Interviewer: How does an antibody grip a surface where small, greasy side chains and exposed backbone lie among charged residues? That is the problem at this largely helical site on a thiamine-binding protein domain-containing protein.

The target sequence is: MPPITVSFEVLPGGLPDKAATYAAVDAAIAVVAASGLPYRVGPMETTIEGEYDAIMAVIKQAQEAVLHAGATRVFTLIKVDYDPCGSTIAEKLAKYAE

The starting antibody Fv is: VH: QVQLQESGPGLVKPSETLSLTCTVSGFDSDNPNFHWVRQAPGKGLEWLGVIIFNGITFYNTPFTSRLTISVDTSKNQFSLKLSSVTAADTAVYYCARIESFALLHWGQGTLVTVSS VL: EIVLTQSPDFQSVTPKEKVTITCRASQSIDFLLHWYQQKPDQSPKLLIKHANQLESGIPSRFSGSGSGTDFTLTINSLEAEDAATYYCQQEDGGLLTFGQGTKLEIK

This is the structural model for those sequences.
Amino acid sequence: MPPITVSFEVLPGGLPDKAATYAAVDAAIAVVAASGLPYRVGPMETTIEGEYDAIMAVIKQAQEAVLHAGATRVFTLIKVDYDPCGSTIAEKLAKYAE
Amino acid sequence: QVQLQESGPGLVKPSETLSLTCTVSGFDSDNPNFHWVRQAPGKGLEWLGVIIFNGITFYNTPFTSRLTISVDTSKNQFSLKLSSVTAADTAVYYCARIESFALLHWGQGTLVTVSS
Amino acid sequence: EIVLTQSPDFQSVTPKEKVTITCRASQSIDFLLHWYQQKPDQSPKLLIKHANQLESGIPSRFSGSGSGTDFTLTINSLEAEDAATYYCQQEDGGLLTFGQGTKLEIK
């Protein structure tokens, strides 16, 4: 199956202040960056391109990194463009490239 | 193939700033993930820090006040600055790039000696 | 911070023996542990990623196993060129740690 596109956002809970919360989000982004999968960090979410199971494993690890950063819980929003013909970040952005 | 090469002075005086550059061939400006690792003579590997997307850095806790890692995408380089060095900072310094959670690509290392 | 503790620190080994090196994590890291070999005066070399995935070009006598907190690197028939120091490593949210190393020497 060709690569698909998934976006996600982590909302850490139980941290003492905004600086600690942002640091926990950065830990999640670091997991994505280390995965070797194509990705893009947007203002509201991080988008990953790859095989479904590989992406979901990365998101699971990102949630664990948020907990290891001190959060007591994580609320995660996930959007999946599950297209059997494939879906890429470049295709979604192509009409806005200038 | 990604290739990394460290460069910089081999000798630094105590209390000064250690400054190293890693030149990367095949550098991907959209996905930096470049690490510095050092190894004191006869000792194990010590991770120093990483720079990833948008200049976000993570530093090993003992170095947070002294370490700066940066990227110059126009020169395909990333660099390390370690301030207020002592003899304890004498080491071989490696740059490395992560791939699939593991440090696959390493430079050959450069020895930096901190001495009067 | 996740601490990786290797055992043993040092082992003197005979060629053709099976050699086992362990790495213990202070908390669960699932399968996210990697092994490196470092020969004298050389850069570290990735052997195994994700506990048991042999890196391309690495001899099949090397294998890895484990999950959670307990991990093992095995060399099934040691060769003279395997004399080196071995490190385990993990990454958690941008923070990497290495084990302290295990040095293998040939008798």

Designer: It has to cover the nonpolar parts without stranding polar groups away from water. Every structure and outcome here is computed rather than measured, with effects judged by comparing modelled interfaces. Numbering runs sequentially along each chain, not by an antibody scheme.

Interviewer: With the start as the baseline, what does light-chain D92Y in CDR-L3 do?

Designer: Predicted binding is sharply reduced. The aspartate rests against target H68 and hydrogen-bonds to it, while the tyrosine mutant has no reliable placement. Losing that pairing or adding bulk may be responsible, and the baseline stays.

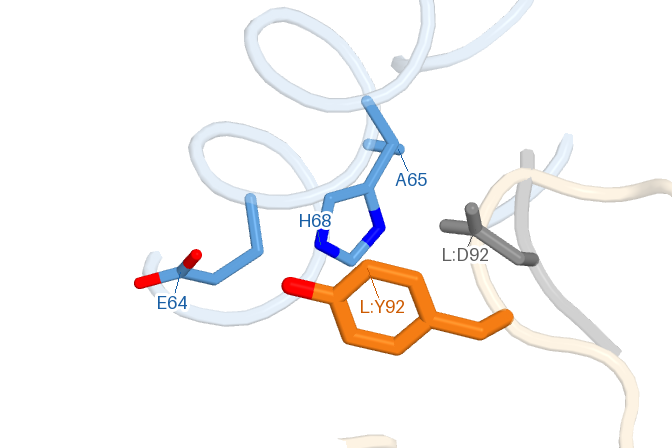
Light-chain D92Y is overlaid on the baseline pose near target E64, A65 and H68, with the old side chain gray, the new one orange and target residues blue. In every panel, a dashed line is a polar contact in that particular model; the text goes by what most predictions agree on, which may be fewer bonds.

Interviewer: And light-chain G94T, in the same loop?

Designer: This mutant ranks far better and becomes the baseline. Glycine only grazes target A30, whereas threonine settles against A30, V31 and A34, its methyl group plausibly suiting that nonpolar helix face. The pose also shifts. Heavy-chain N33 gains packing and a hydrogen bond to the backbone at target A34. Heavy-chain F53 leaves target V41 and takes over target I29 from heavy-chain I52, while heavy-chain I56 lets go of target D26.

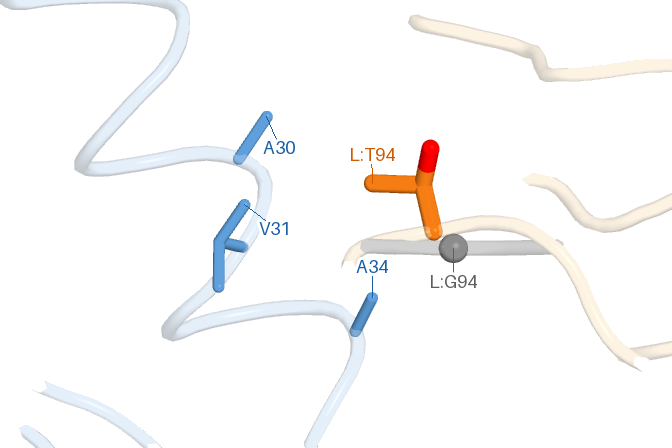
Light-chain G94T is shown by target A30, V31 and A34, with the old binder overlaid on the new pose.

Interviewer: What about heavy-chain F53Y and I98V with light-chain Q53K?

Designer: Predicted binding is essentially unchanged, so none is carried forward. In CDR-H2, either ring covers target I29 and A33. In CDR-H3, valine skims target A34, S35 and G36 just as isoleucine does. The CDR-L2 lysine turns a hydrogen bond with target E51 into a salt bridge, while light-chain E91 loses its packing against target A34.

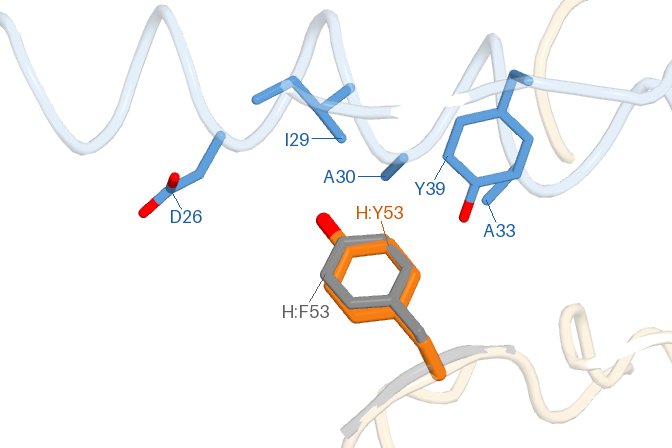
Heavy-chain F53Y is shown with target D26, I29, A30, A33 and Y39.

Interviewer: How do light-chain Q53D, E91R and G93A fare together?

Designer: They rank worse and are dropped. Aspartate loses the hydrogen bond to target E51, perhaps being too short and similarly charged. Arginine lies against target S35 instead of A34, and alanine lacks the backbone hydrogen bond that glycine makes to target Q61. Other losses include the backbone bond between heavy-chain S100 and target S35. No single edit can take the blame.

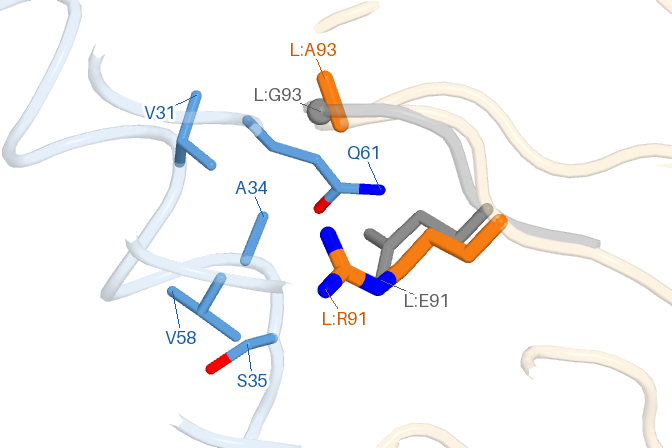
Light-chain E91R and G93A are shown with target V31, A34, S35, V58 and Q61.

Interviewer: In CDR-H3, what comes of heavy-chain E99D, S100R and F101Y?

Designer: A large reduction in predicted binding, so the baseline stands. There, heavy-chain E99 hardly meets the target, but S100 bonds backbone to backbone with target S35 and G36. Heavy-chain F101 also bonds to the target S35 backbone and nestles against S35, V58 and Q61. Larger side chains might disrupt this close fit, though the mutant gives no dependable pose to inspect.

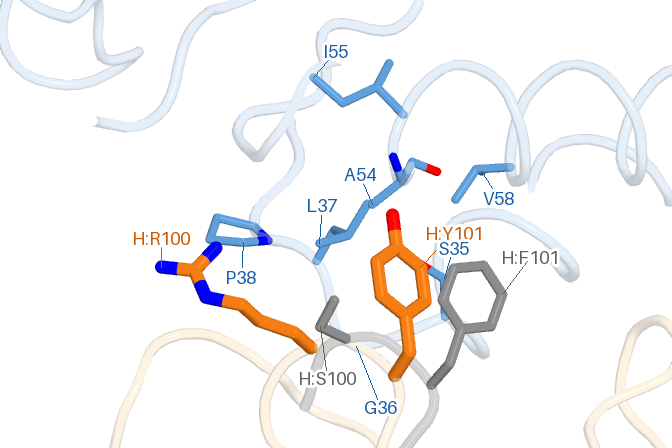
Heavy-chain F101Y and S100R are overlaid on the baseline pose near target S35, G36, A54 and V58.

Interviewer: What does light-chain D92Y do with light-chain T94 present?

Designer: Again it ranks far worse and is set aside. The aspartate now only brushes target Q61, yet the tyrosine mutant still cannot be placed with confidence. A lost bond to target H68 cannot account for it this time, and the contacts offer no other explanation.

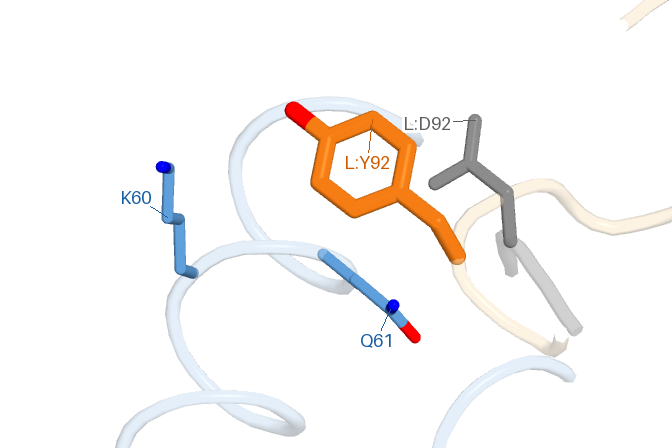
Light-chain D92Y is overlaid on the baseline pose near target K60 and Q61.

Interviewer: And light-chain F31L, in CDR-L1?

Designer: Predicted binding is greatly reduced, so phenylalanine stays. Its ring lies against target D53 and A57 on a second helix, while leucine scarcely reaches D53. Hydrogen bonds appear elsewhere, to target A33 and Q61, but apparently cannot make up for that broad, flat contact.

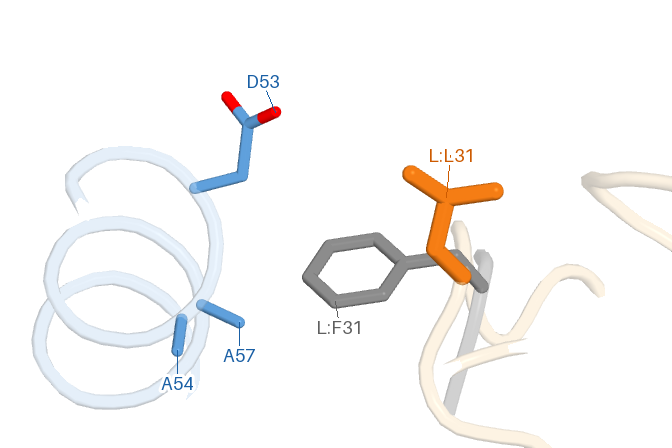
Light-chain F31L is shown with target D53, A54 and A57.

Interviewer: What about heavy-chain F53Y alone?

Designer: It ranks about level with the baseline and is not kept. Both rings sit against target I29 and A33, suggesting that the ring does the work and the hydroxyl adds little.

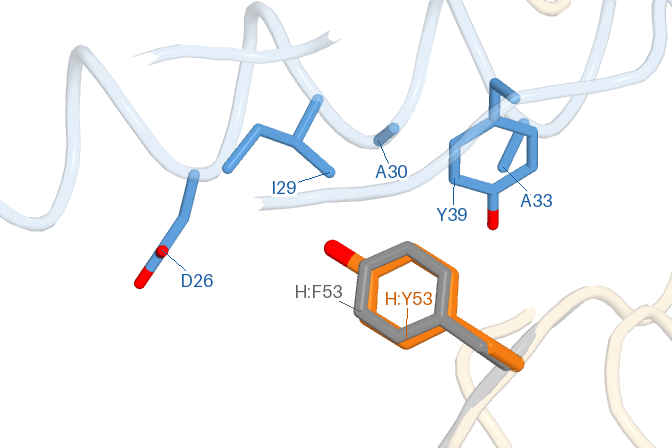
Heavy-chain F53Y appears beside target D26, I29, A30, A33 and Y39.

Interviewer: How does light-chain E91D compare?

Designer: Predicted binding is reduced, and the baseline holds. The shorter acid trades packing against target A34 for a backbone hydrogen bond to target Q61. Light-chain G93 loses its own bond to that glutamine, and light-chain T94 comes off target A30 and A34, although the heavy chain gains contacts at target A33 and A34. Drawing the charge nearer the backbone may unsettle the loop.

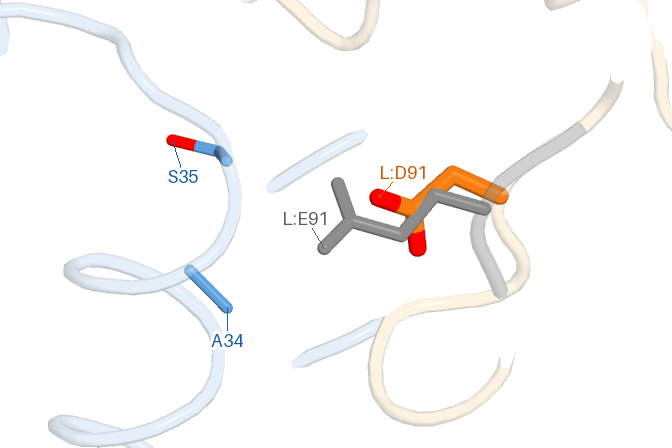
Light-chain E91D is shown with target A34 and S35.

Interviewer: What happens with light-chain F31W?

Designer: That mutant ranks far worse and is discarded. Phenylalanine's contact with target D53 and A57 gives way to no trustworthy pose at all. Taken with leucine, this suggests a narrow shape requirement, with leucine covering too little and tryptophan perhaps too bulky.

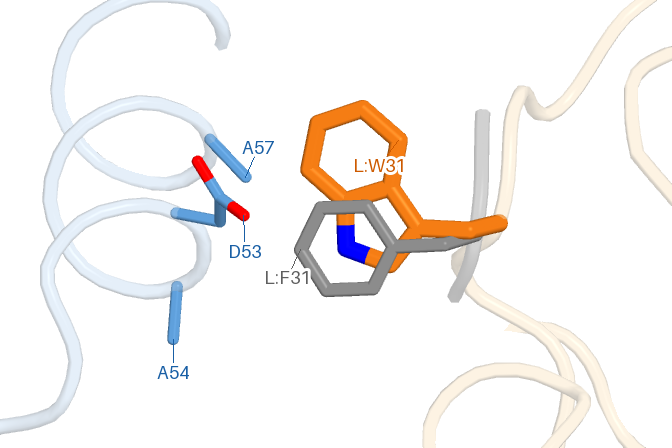
Light-chain F31W is overlaid on the baseline pose near target D53, A54 and A57.

Interviewer: And light-chain E91L?

Designer: Predicted binding is greatly improved, making this the baseline. The contacts do not explain it: glutamate packs against target A34, while leucine only skims A34, S35 and Q61. Heavy-chain F101 also loses target Q61, and light-chain D92 ends up near the like-charged target E64. My inference is that a charge is costly to shield from water here, which fits the poorer ranks of both the aspartate and the arginine-containing mutants.

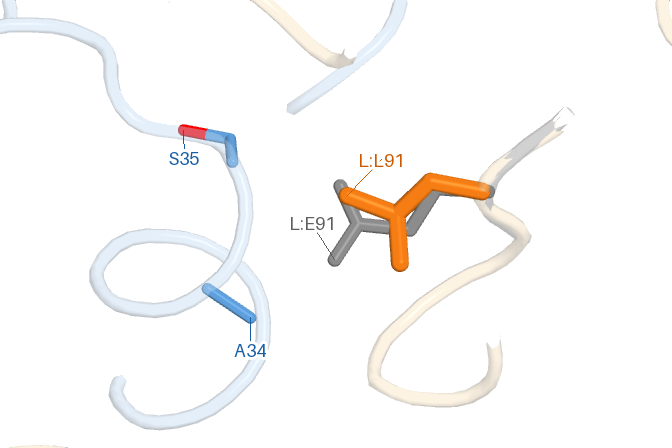
Light-chain E91L is shown with target A34 and S35.

Interviewer: What about heavy-chain N33F, F53L and I98L?

Designer: Together they rank far worse, so none is retained. In the baseline, the CDR-H1 asparagine hydrogen-bonds to the backbone of target A33 and A34, which a phenylalanine side chain cannot do. The other edits remove the ring against target I29 and A33 and reshape a marginal contact near target S35. With no credible pose, and with the edits combined, the lost hydrogen bonds are only a suspect.

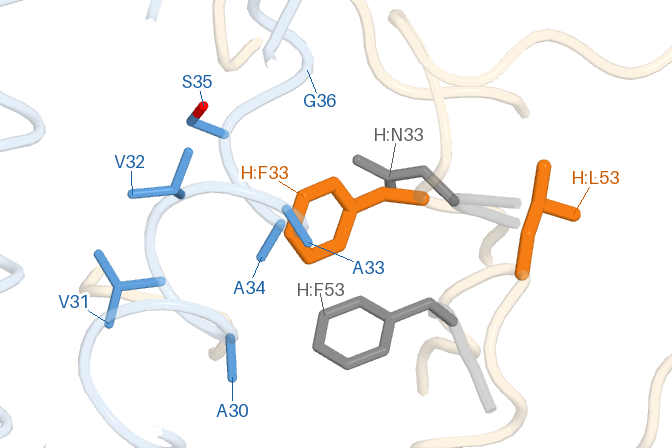
Heavy-chain N33F and F53L are overlaid on the baseline pose along target A30 through G36.

Interviewer: How about heavy-chain F34Y and I98V with light-chain D92Y?

Designer: Predicted binding is improved, and all three enter the baseline. Light-chain Y92 replaces an acid near target E64 with a ring that lies against Q61 and E64 and hydrogen-bonds to E64. Heavy-chain position 34 has no stable target contact either way, and position 98 remains marginal. Heavy-chain N31 gains a bond to the target Y39 backbone and heavy-chain F101 reaches target A54, while some packing at target A30 and A34 is lost.

Relieving charge repulsion is a tempting explanation, but light-chain D92Y alone ranks far worse on two earlier baselines. It may depend on light-chain L91 or on the accompanying heavy-chain edits, so the gain belongs to the combination.

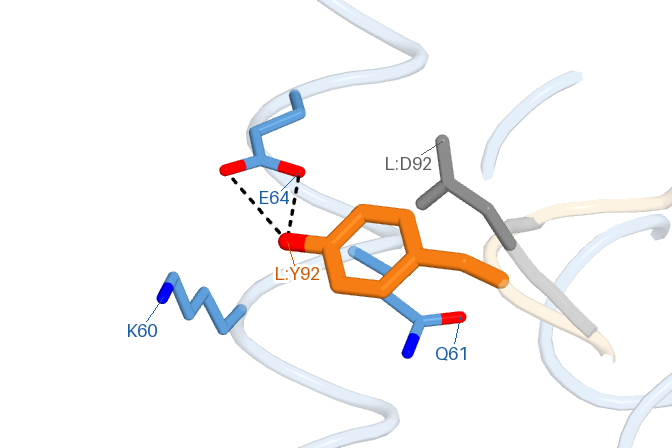
Light-chain D92Y is shown with target K60, Q61 and E64.

Interviewer: What does heavy-chain D30N do in CDR-H1?

Designer: It leaves predicted binding about the same, so the baseline keeps aspartate. Either residue only grazes target Y39, and charge seems to matter little at this edge.

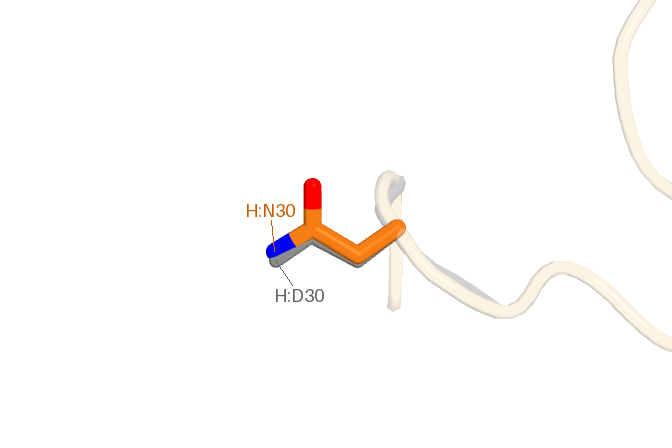
Heavy-chain D30N is shown with no target residue close enough to draw.

Interviewer: And heavy-chain F101S with light-chain L32N and Y92N?

Designer: The mutant ranks far worse and is not adopted. Serine keeps the backbone bond to target S35 but loses the ring's packing against S35, A54 and V58. Light-chain N92 gives up target E64 and only brushes Q61, while light-chain N32, like leucine, skims target A57 and Q61. Hydrogen bonds to target G36 and E51 also disappear. Removing both rings probably costs substantial contact surface, though the edits cannot be separated.

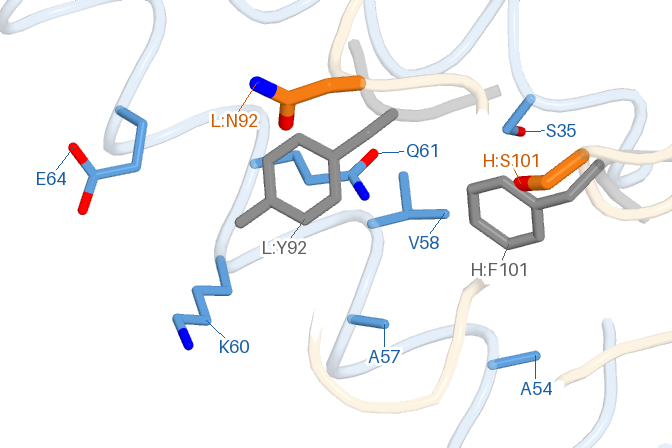
Heavy-chain F101S and light-chain Y92N are shown with target S35, A54, V58, Q61 and E64.

Interviewer: Which design ranks best overall?

Designer: The one carrying heavy-chain F34Y and I98V with light-chain E91L, D92Y and G94T. It ranks far better than the start, and its interface is predicted with confidence.

Its sequence is: VH: QVQLQESGPGLVKPSETLSLTCTVSGFDSDNPNYHWVRQAPGKGLEWLGVIIFNGITFYNTPFTSRLTISVDTSKNQFSLKLSSVTAADTAVYYCARVESFALLHWGQGTLVTVSS VL: EIVLTQSPDFQSVTPKEKVTITCRASQSIDFLLHWYQQKPDQSPKLLIKHANQLESGIPSRFSGSGSGTDFTLTINSLEAEDAATYYCQQLYGTLLTFGQGTKLEIK

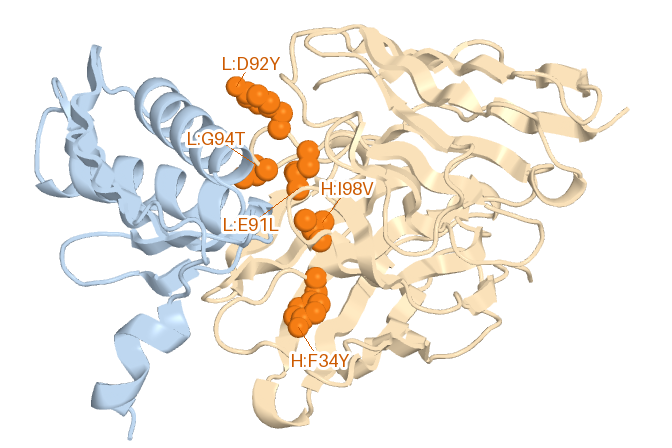
The whole final complex shows the target in pale blue and the binder in pale orange, with side chains that differ from the start as orange spheres.

Interviewer: So what does this target want from a binder?

Designer: The predictions favor nonpolar cover for the target helix from I29 to A34, supplied by light-chain T94 and heavy-chain I52, F53 and F58, with tyrosine also tolerated at 53. They favor hydrogen bonds to the target backbone from heavy-chain N31 and N33, and from the backbone of heavy-chain S100 and F101.

Against the second helix they favor phenylalanine at light-chain 31, and probably at heavy-chain 101, which changes only alongside other edits. Polar partners complete the modelled interface, with light-chain D30, Q53 and G93 meeting target K60, E51 and Q61 respectively. Tyrosine at light-chain 92 is favored only in the final combination.

The clearest single-edit preferences are threonine over glycine at light-chain 94, leucine over an acid at light-chain 91, and phenylalanine over leucine or tryptophan at light-chain 31. The predictions argue against a charge at light-chain 91, and against combined edits that disturb the backbone hydrogen bonds or strip away the aromatic contacts.